A methionine on one strand of the large ribosomal subunit protein uL24, from the Terrabacteria group, lay amid the nonpolar side chains that a designed nanobody was modelled to cover. All structures and binding effects described here were predicted by computation, and none was measured at the bench.

Target sequence: MAARVKREDTVQVVRGRDKGKRGTVQQVDRREGVALVEGVNIVKKHVRAGQQTARQAGIISMETPIALSKLMPVCPSCDRPVRVGIKALQDGTKSRVCKRCGEMLS

Starting nanobody: QVQLVETGGGLVQPGGSLRLSCTASGFTVNDYLMNWVRQAPGKGLEWLSRITDGEGYTKYADSVKGRFTISRDNAKNTLYLQMNSLQPDDTAVYFCARMTLSSKYAEIPLDSWGQGTQVTVSS

The predicted pose of the binder on its target:
């Protein structure tokens, strides 16, 4: 089955803390059911110093993994989070299509 | 064993440029999301830039966008940070860090760090 959410997609958060935010997918882990999305699920955490001369443990703010179930791809034509259909292509591969407007998502 | 070594830091005048290098061993840099992070004196850690595995999509913090460029050389297994238009506020120890996404609910997903290289911007 073709993936609903892929790397380089623009996605919108549709549920939870960051509902309404959009970002570009940096990486997807399908086994764990999460993605890393630019600008989304940002947390402020202590980072422990390694065993080397990495200076101090410090507080950093950056993206953390967010559940795939909280994301929908944004259709560039509709400018909305959309449900995704699957279309089989002539070469035997599958492509995602926007169920709202029918345009192919790459 | 995973190891990251930063080089290329030094003293530079305001408006100057430096290129930092991060040579990796024990893994292939192109297989991971790689990051640059810095720590200014008495400050917390500031994430600066990321490059994705494979195709190399890049992202920058607003504080460095337009001035810094992340890149890599897969043949040398080396990550770079080109820093232009440096200002005194850019004085910091600069670290490269490898990212992994395999842990749900993990804290910040930076699992390996270099020892850092000092950049000092002063007249």
């Amino acid at each position: 089955m073709a993936a609903r959410v892929k790397r380089e997609d623009t996605v919108q958060v549709v549920r939870g803390r960051d509902k309404g935010k959009r970002g570009t997918v940096q990486q997807v882990d399908r086994r764990e059911g999460v993605a890393l999305v630019e600008g989304v699920n940002i947390v402020k955490k202590h980072v422990r110093a390694g065993q080397q001369t990495a200076r101090q443990a410090g507080i950093i703010s950056m993206e953390t993994p967010i559940a795939l179930s909280k994301l929908m791809p944004v259709c560039p034509s509709c400018d909305r989070p959309v449900r995704v259909g699957i279309k089989a292509l002539q070469d035997g591969t599958k492509s995602r299509v926007c169920k709202r407007c029918g345009e192919m998502l790459s | 064993q995973v190891q990251l070594v930063e080089t290329g830091g030094g003293l530079v005048q305001p408006g100057g440029s430096l290129r930092l290098s991060c040579t990796a061993s024990g893994f292939t840099v192109n297989d991971y999301l790689m990051n640059w992070v810095r720590q200014a004196p008495g400050k917390g850690l500031e994430w600066l830039s990321r490059i994705t595995d494979g195709e190399g999509y890049t992202k920058y913090a607003d504080s460095v966008k337009g001035r810094f460029t992340i890149s890599r050389d897969n043949a040398k297994n080396t990550l770079y940070l080109q820093m232009n238009s440096l200002q005194p506020d850019d004085t910091a120890v600069y670290f490269c860090a490898r990212m992994t996404l395999s842990s749900k609910y993990a804290e910040i997903p930076l699992d390996s760090w270099g020892q850092g290289t000092q950049v000092t911007v002063s007249s």

Numbering is sequential along each chain and follows no antibody scheme. The methionine, target M62, met I108 and L110 of the binder's third loop, CDR3. Binder framework residues V37, L45 and W47 gathered around target I60, while CDR2 formed salt bridges with target R7, E38 and E63. Each candidate was made from the running best, initially this design.

## Candidate 1: E55Q

Binder E55, in CDR2, only grazed target R7. With glutamine there, predicted binding was essentially unchanged. The amide made the same marginal contact, suggesting that the charge contributed little in this design.

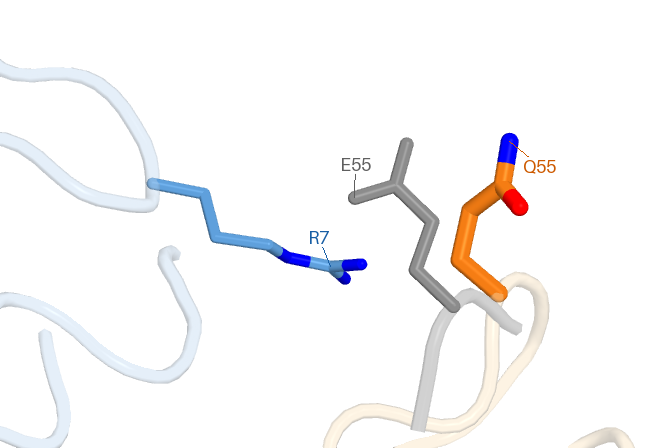
E55Q beside target R7, with the old side chain gray, the new one orange and target residues blue. Here and below, any dashes link polar atoms that lie close in one sampled model; the description keeps to bonds found in a majority of the models.

## Candidate 2: L110M

Methionine replaced the CDR3 leucine that rested against target M62. This candidate was expected to be a weaker binder. It could not be placed reliably on the target, so no contacts were available to explain the decline.

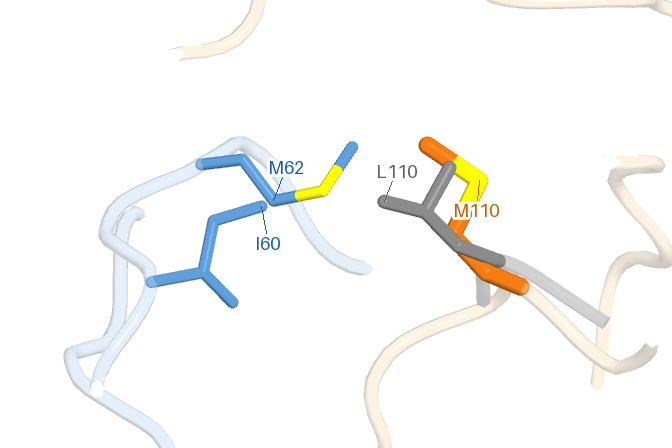
L110M with target I60 and M62.

## Candidate 3: K104R

The CDR3 lysine at 104, which brushed target E32, became arginine. The prediction was for neither stronger nor weaker binding. Arginine found no lasting partner, consistent with a peripheral position. Elsewhere, binder Y57 gained contact with target R7, and binder K59 lost its salt bridge to target E63.

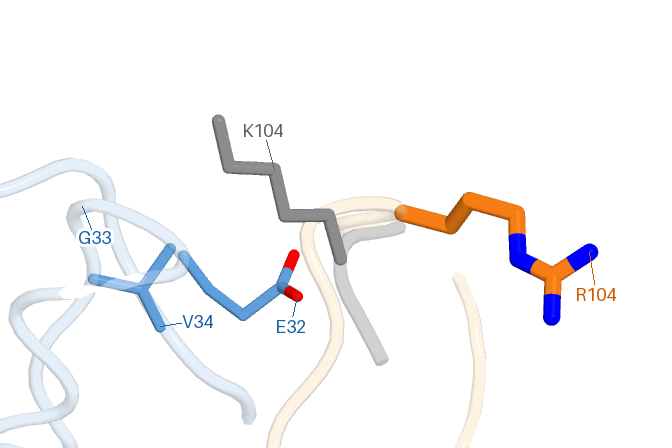
K104R near target E32, G33 and V34.

## Candidate 4: L101M

Binder L101, in CDR3, lay against target Q27, V28, D29, A35, L36 and P65. Methionine in its place was expected to give a stronger binder, and the candidate became the running best.

M101 exchanged target V28 for V34 and kept the other partners. Binder W47, M99 and W113 also gained contacts with target M62, P65 and T53, respectively. A flexible, unbranched chain may have followed this surface more closely and let the surrounding interface settle.

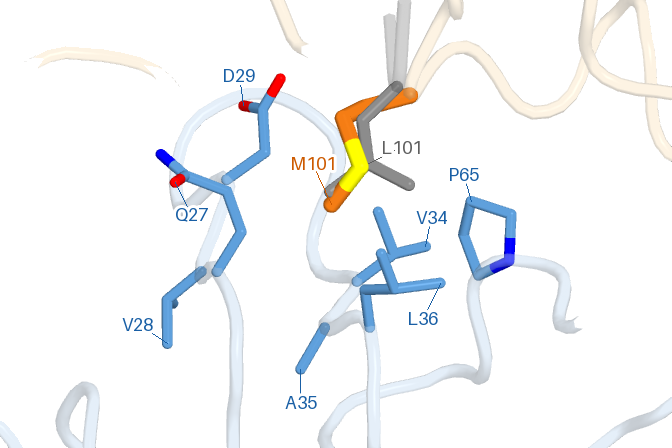
L101M among target Q27, V28, D29, V34, A35, L36 and P65.

## Candidate 5: D53Y

In the running best, D53 of CDR2 was hydrogen-bonded to target Q27. Mutation to tyrosine left expected binding about level. Y53 leaned on Q27 and made a backbone hydrogen bond to target R7, apparently an even trade.

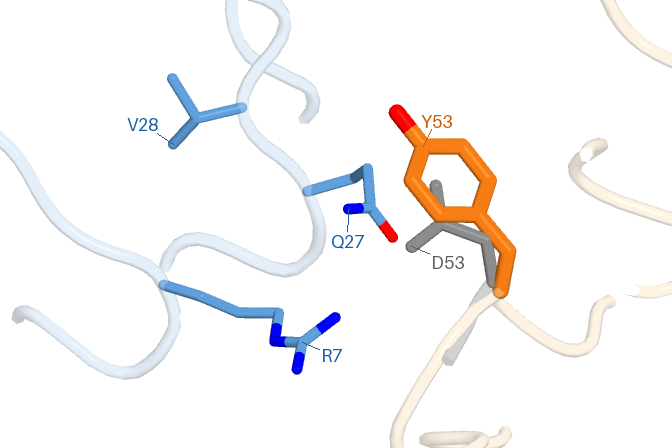
D53Y with target R7, Q27 and V28.

## Candidate 6: Y57K

Lysine took the place of CDR2 residue Y57, which contacted target R7 and E8 and hydrogen-bonded to the latter. Computed binding hardly moved. K57 formed a salt bridge with E8, which probably compensated for the missing ring.

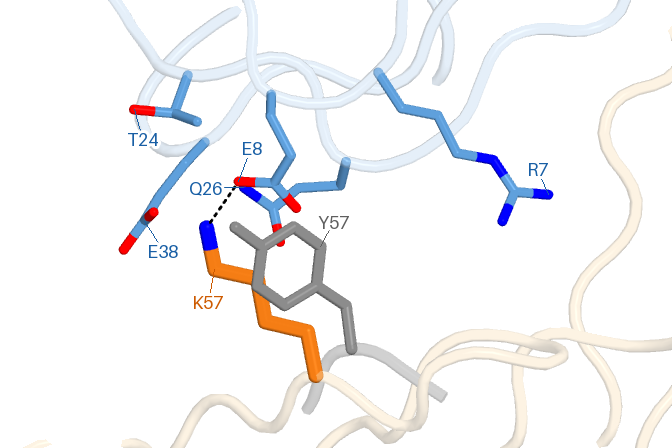
Y57K near target R7, E8, Q26 and E38.

## Candidate 7: M101Y

Binder M101, nestled among target Q27, D29, V34, A35, L36 and P65, was changed to tyrosine. A far weaker binder was expected. The model gave no dependable arrangement of the complex, but a site that accepted leucine and methionine plausibly lacked room for a rigid aromatic ring.

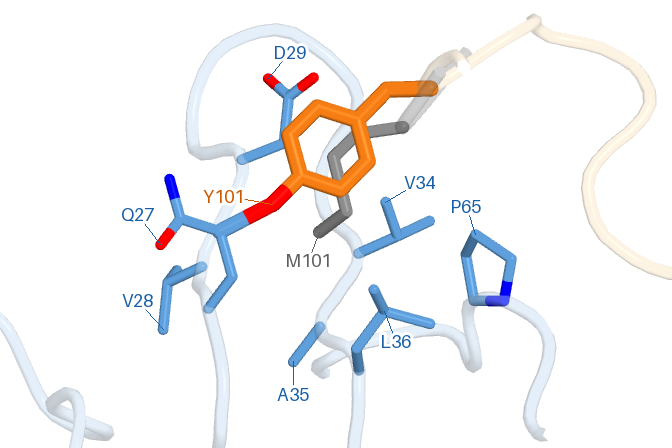
M101Y among target Q27, D29, V34, A35, L36 and P65.

## Candidate 8: M99L

M99 of CDR3 spanned target L36, M62 and P65. The leucine version was expected to be a weaker binder. L99 kept only a faint contact with M62, and binder I108 and W113 lost interactions too. The shorter, branched side chain seemed unable to reach across this nonpolar patch.

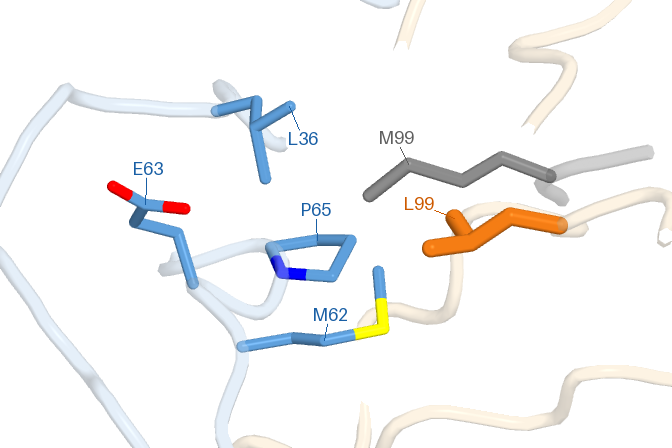
M99L with target L36, M62, E63 and P65.

## Candidate 9: D53S

Serine replaced the CDR2 aspartate that hydrogen-bonded to target Q27. Expected to be a stronger binder, this candidate took over as the running best, carrying L101M+D53S.

S53 preserved a hydrogen bond to Q27 and added a backbone one, although binder I108 lost its backbone bond to target Q52. The closer polar pairing with Q27, whose amide can both donate and accept hydrogen bonds, was the likely benefit.

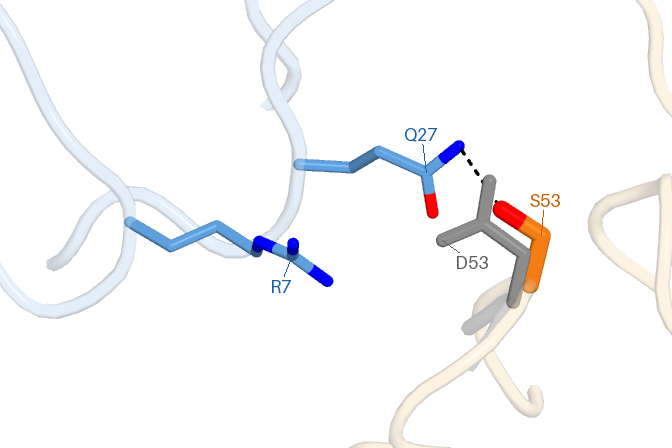
D53S beside target R7 and Q27.

## Candidate 10: L110I

Binder L110, lying against target M62, was exchanged for its isomer isoleucine. No appreciable change in affinity was predicted. I110 held the M62 contact and added a backbone hydrogen bond to target Q52, while binder T52 slipped from target Q26. Either branched side chain appeared to serve here, where methionine had not.

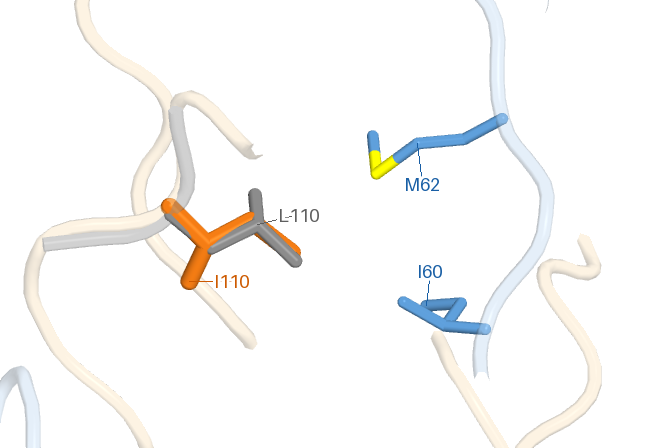
L110I with target I60 and M62.

## Candidate 11: E107W

E107 of CDR3 scarcely reached target K45. With tryptophan substituted, the nanobody was expected to be a weaker binder. The ring did settle against K45, but the backbone hydrogen bond between binder L45 and target I59 disappeared, as did the contacts of binder R50 and T52 with target Q26. Accommodating the bulk may have displaced the binder.

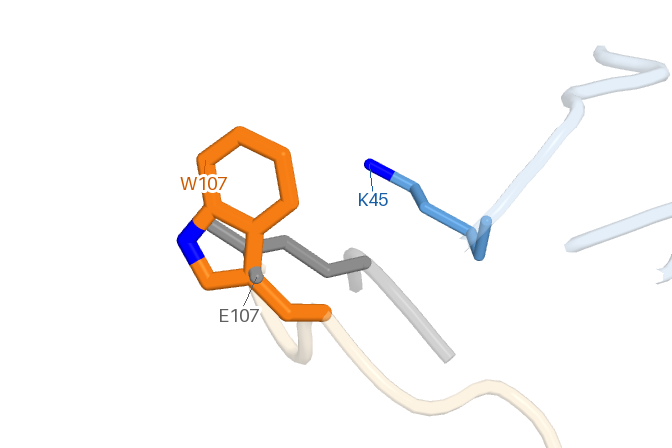
E107W beside target K45.

## Candidate 12: S53K

Binder S53, with its hydrogen bonds to target Q27, became lysine. Predicted binding stayed much the same, and serine was retained. K53 lay along Q27 and kept the backbone hydrogen bond. That bond, shared by serine and lysine but absent with aspartate and tyrosine, seemed to matter more than side-chain size.

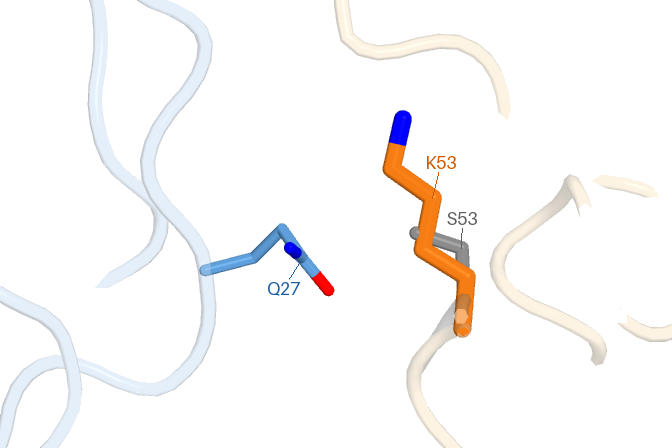
S53K beside target Q27.

## Candidate 13: P109V

Valine replaced the CDR3 proline that sat against target T64 and P65. The result was expected to be a much weaker binder. V109 contacted target K45 and M62 instead, and hydrogen bonds from binder Q39, L45 and R50 to target A57, I59 and Q26, respectively, were lost. Proline's restricted backbone had probably held CDR3 in a shape that suited the wider interface.

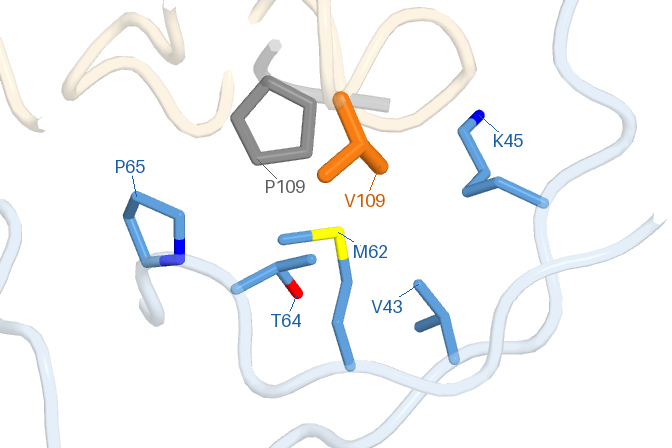
P109V with target K45, M62, T64 and P65.

## Candidate 14: L33A

L33 of CDR1, in contact with target Q27, was trimmed to alanine. The two versions were predicted to bind comparably. A33 hardly reached Q27, and some framework contacts lapsed, so leucine had apparently contributed little at this position.

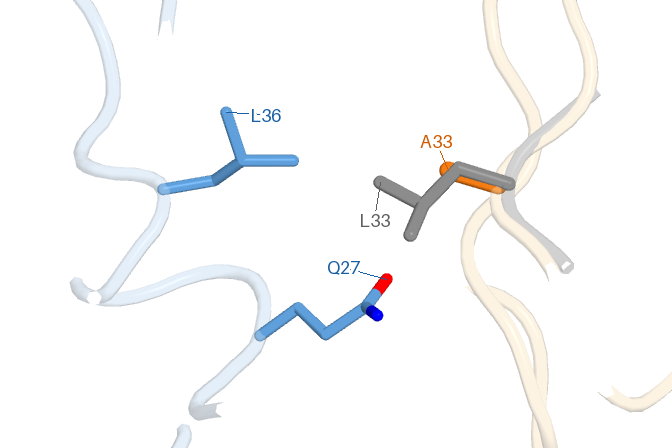
L33A near target Q27 and L36.

## Candidate 15: S102P

Proline was introduced at CDR3 residue S102, which had only a glancing contact with target E32. This candidate was expected to be a far weaker binder. No trustworthy bound structure emerged. Proline removes a backbone NH and limits rotation, and it may have distorted the loop next to binder M101.

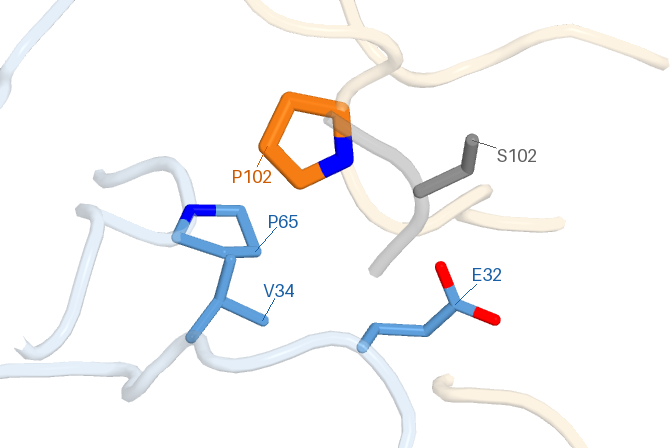
S102P near target E32, V34 and P65.

## Candidate 16: P109F

Binder P109, resting on target T64 and P65, was mutated to phenylalanine. Expected binding was much weaker. F109 touched target V43, K45, M62 and T64, yet the same hydrogen bonds vanished as with valine. Such similar losses from dissimilar side chains pointed to the missing proline as the cause.

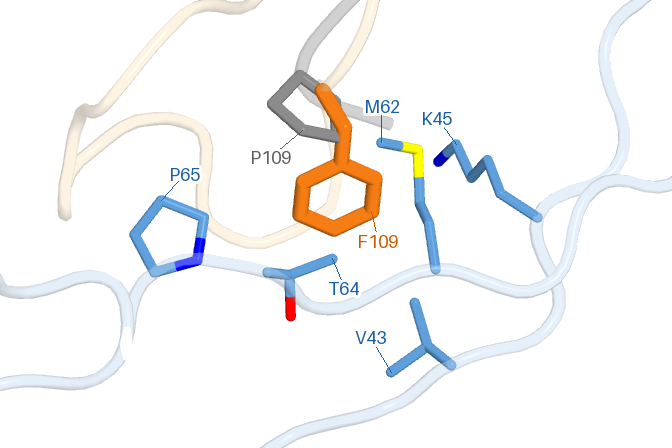
P109F among target V43, K45, M62, T64 and P65.

## Candidate 17: L33I

Isoleucine replaced the CDR1 leucine that leaned on target Q27. The mutation was expected to make a stronger binder and joined the running best. I33 lay against the same glutamine, and binder R50 lost its hydrogen bond to target Q26, so the contacts did not explain the gain. Branching nearer the backbone may have steadied the local conformation.

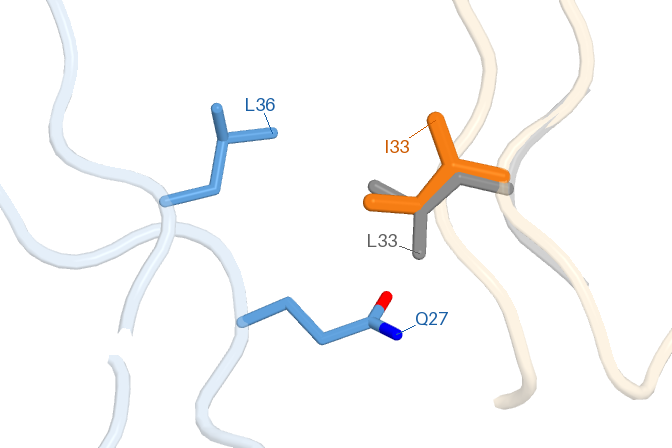
L33I near target Q27 and L36.

## Candidate 18: T52D

T52 of CDR2, by now only skimming target Q26 and Q27, became aspartate. A weaker binder was expected. D52 was equally detached. Despite some new contacts elsewhere, binder S53 lost its backbone bond to target Q27, binder E55 its contact with target R7, and binder Y57 its hydrogen bond to target E8. The carboxylate probably unsettled CDR2.

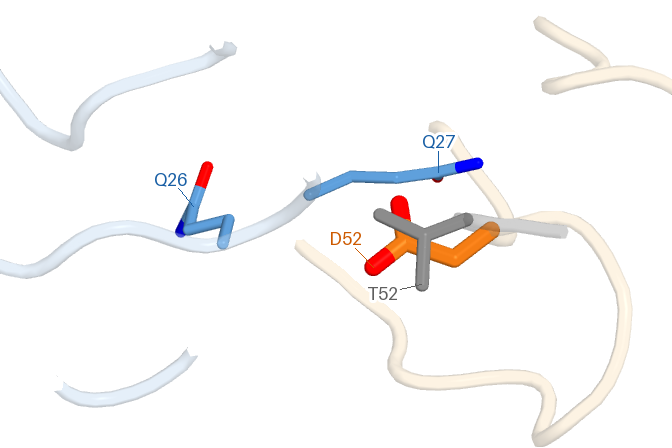
T52D beside target Q26 and Q27.

## What the predictions favored

The overall best was candidate 17, carrying L33I+D53S+L101M. It was expected to be a far stronger binder than the starting design, and its interface was modelled with confidence.

Final nanobody: QVQLVETGGGLVQPGGSLRLSCTASGFTVNDYIMNWVRQAPGKGLEWLSRITSGEGYTKYADSVKGRFTISRDNAKNTLYLQMNSLQPDDTAVYFCARMTMSSKYAEIPLDSWGQGTQVTVSS

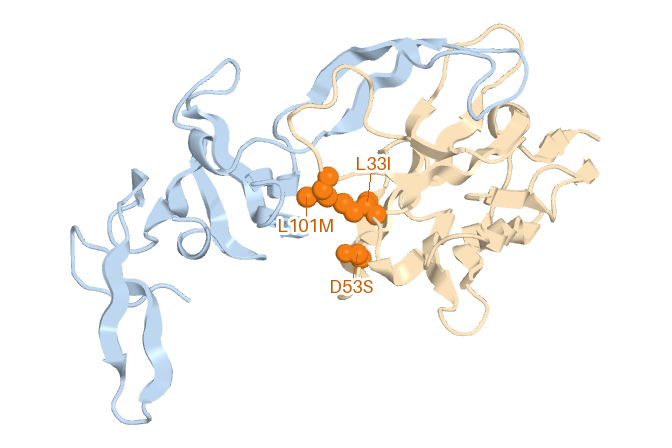
The final complex, with the target pale blue, the binder pale orange and the side chains changed by L33I+D53S+L101M as orange spheres.

The predictions favored a nonpolar cover over target I60, M62, L36 and P65. Binder V37, L45, W47 and I108 enclosed I60, with L45 also pairing backbone to backbone with target I59. Flexible methionines were preferred at binder positions 99 and 101, proline at 109, and leucine or isoleucine at 110. Around target Q27, the favored binder residues were isoleucine at 33 and, at 53, one that supported the backbone hydrogen bond, such as serine or lysine. Binder R50 and K59 supplied positive charge opposite the target's E63 and E38, while binder positions 55, 57 and 104 tolerated the substitutions tried.

The predictions disfavored an aromatic ring at binder position 101 or 107, leucine at 99, methionine at 110 and aspartate at 52. Along with tyrosine at 101, the costliest mutations were those that altered the backbone freedom of CDR3, by adding proline at 102 or removing it from 109.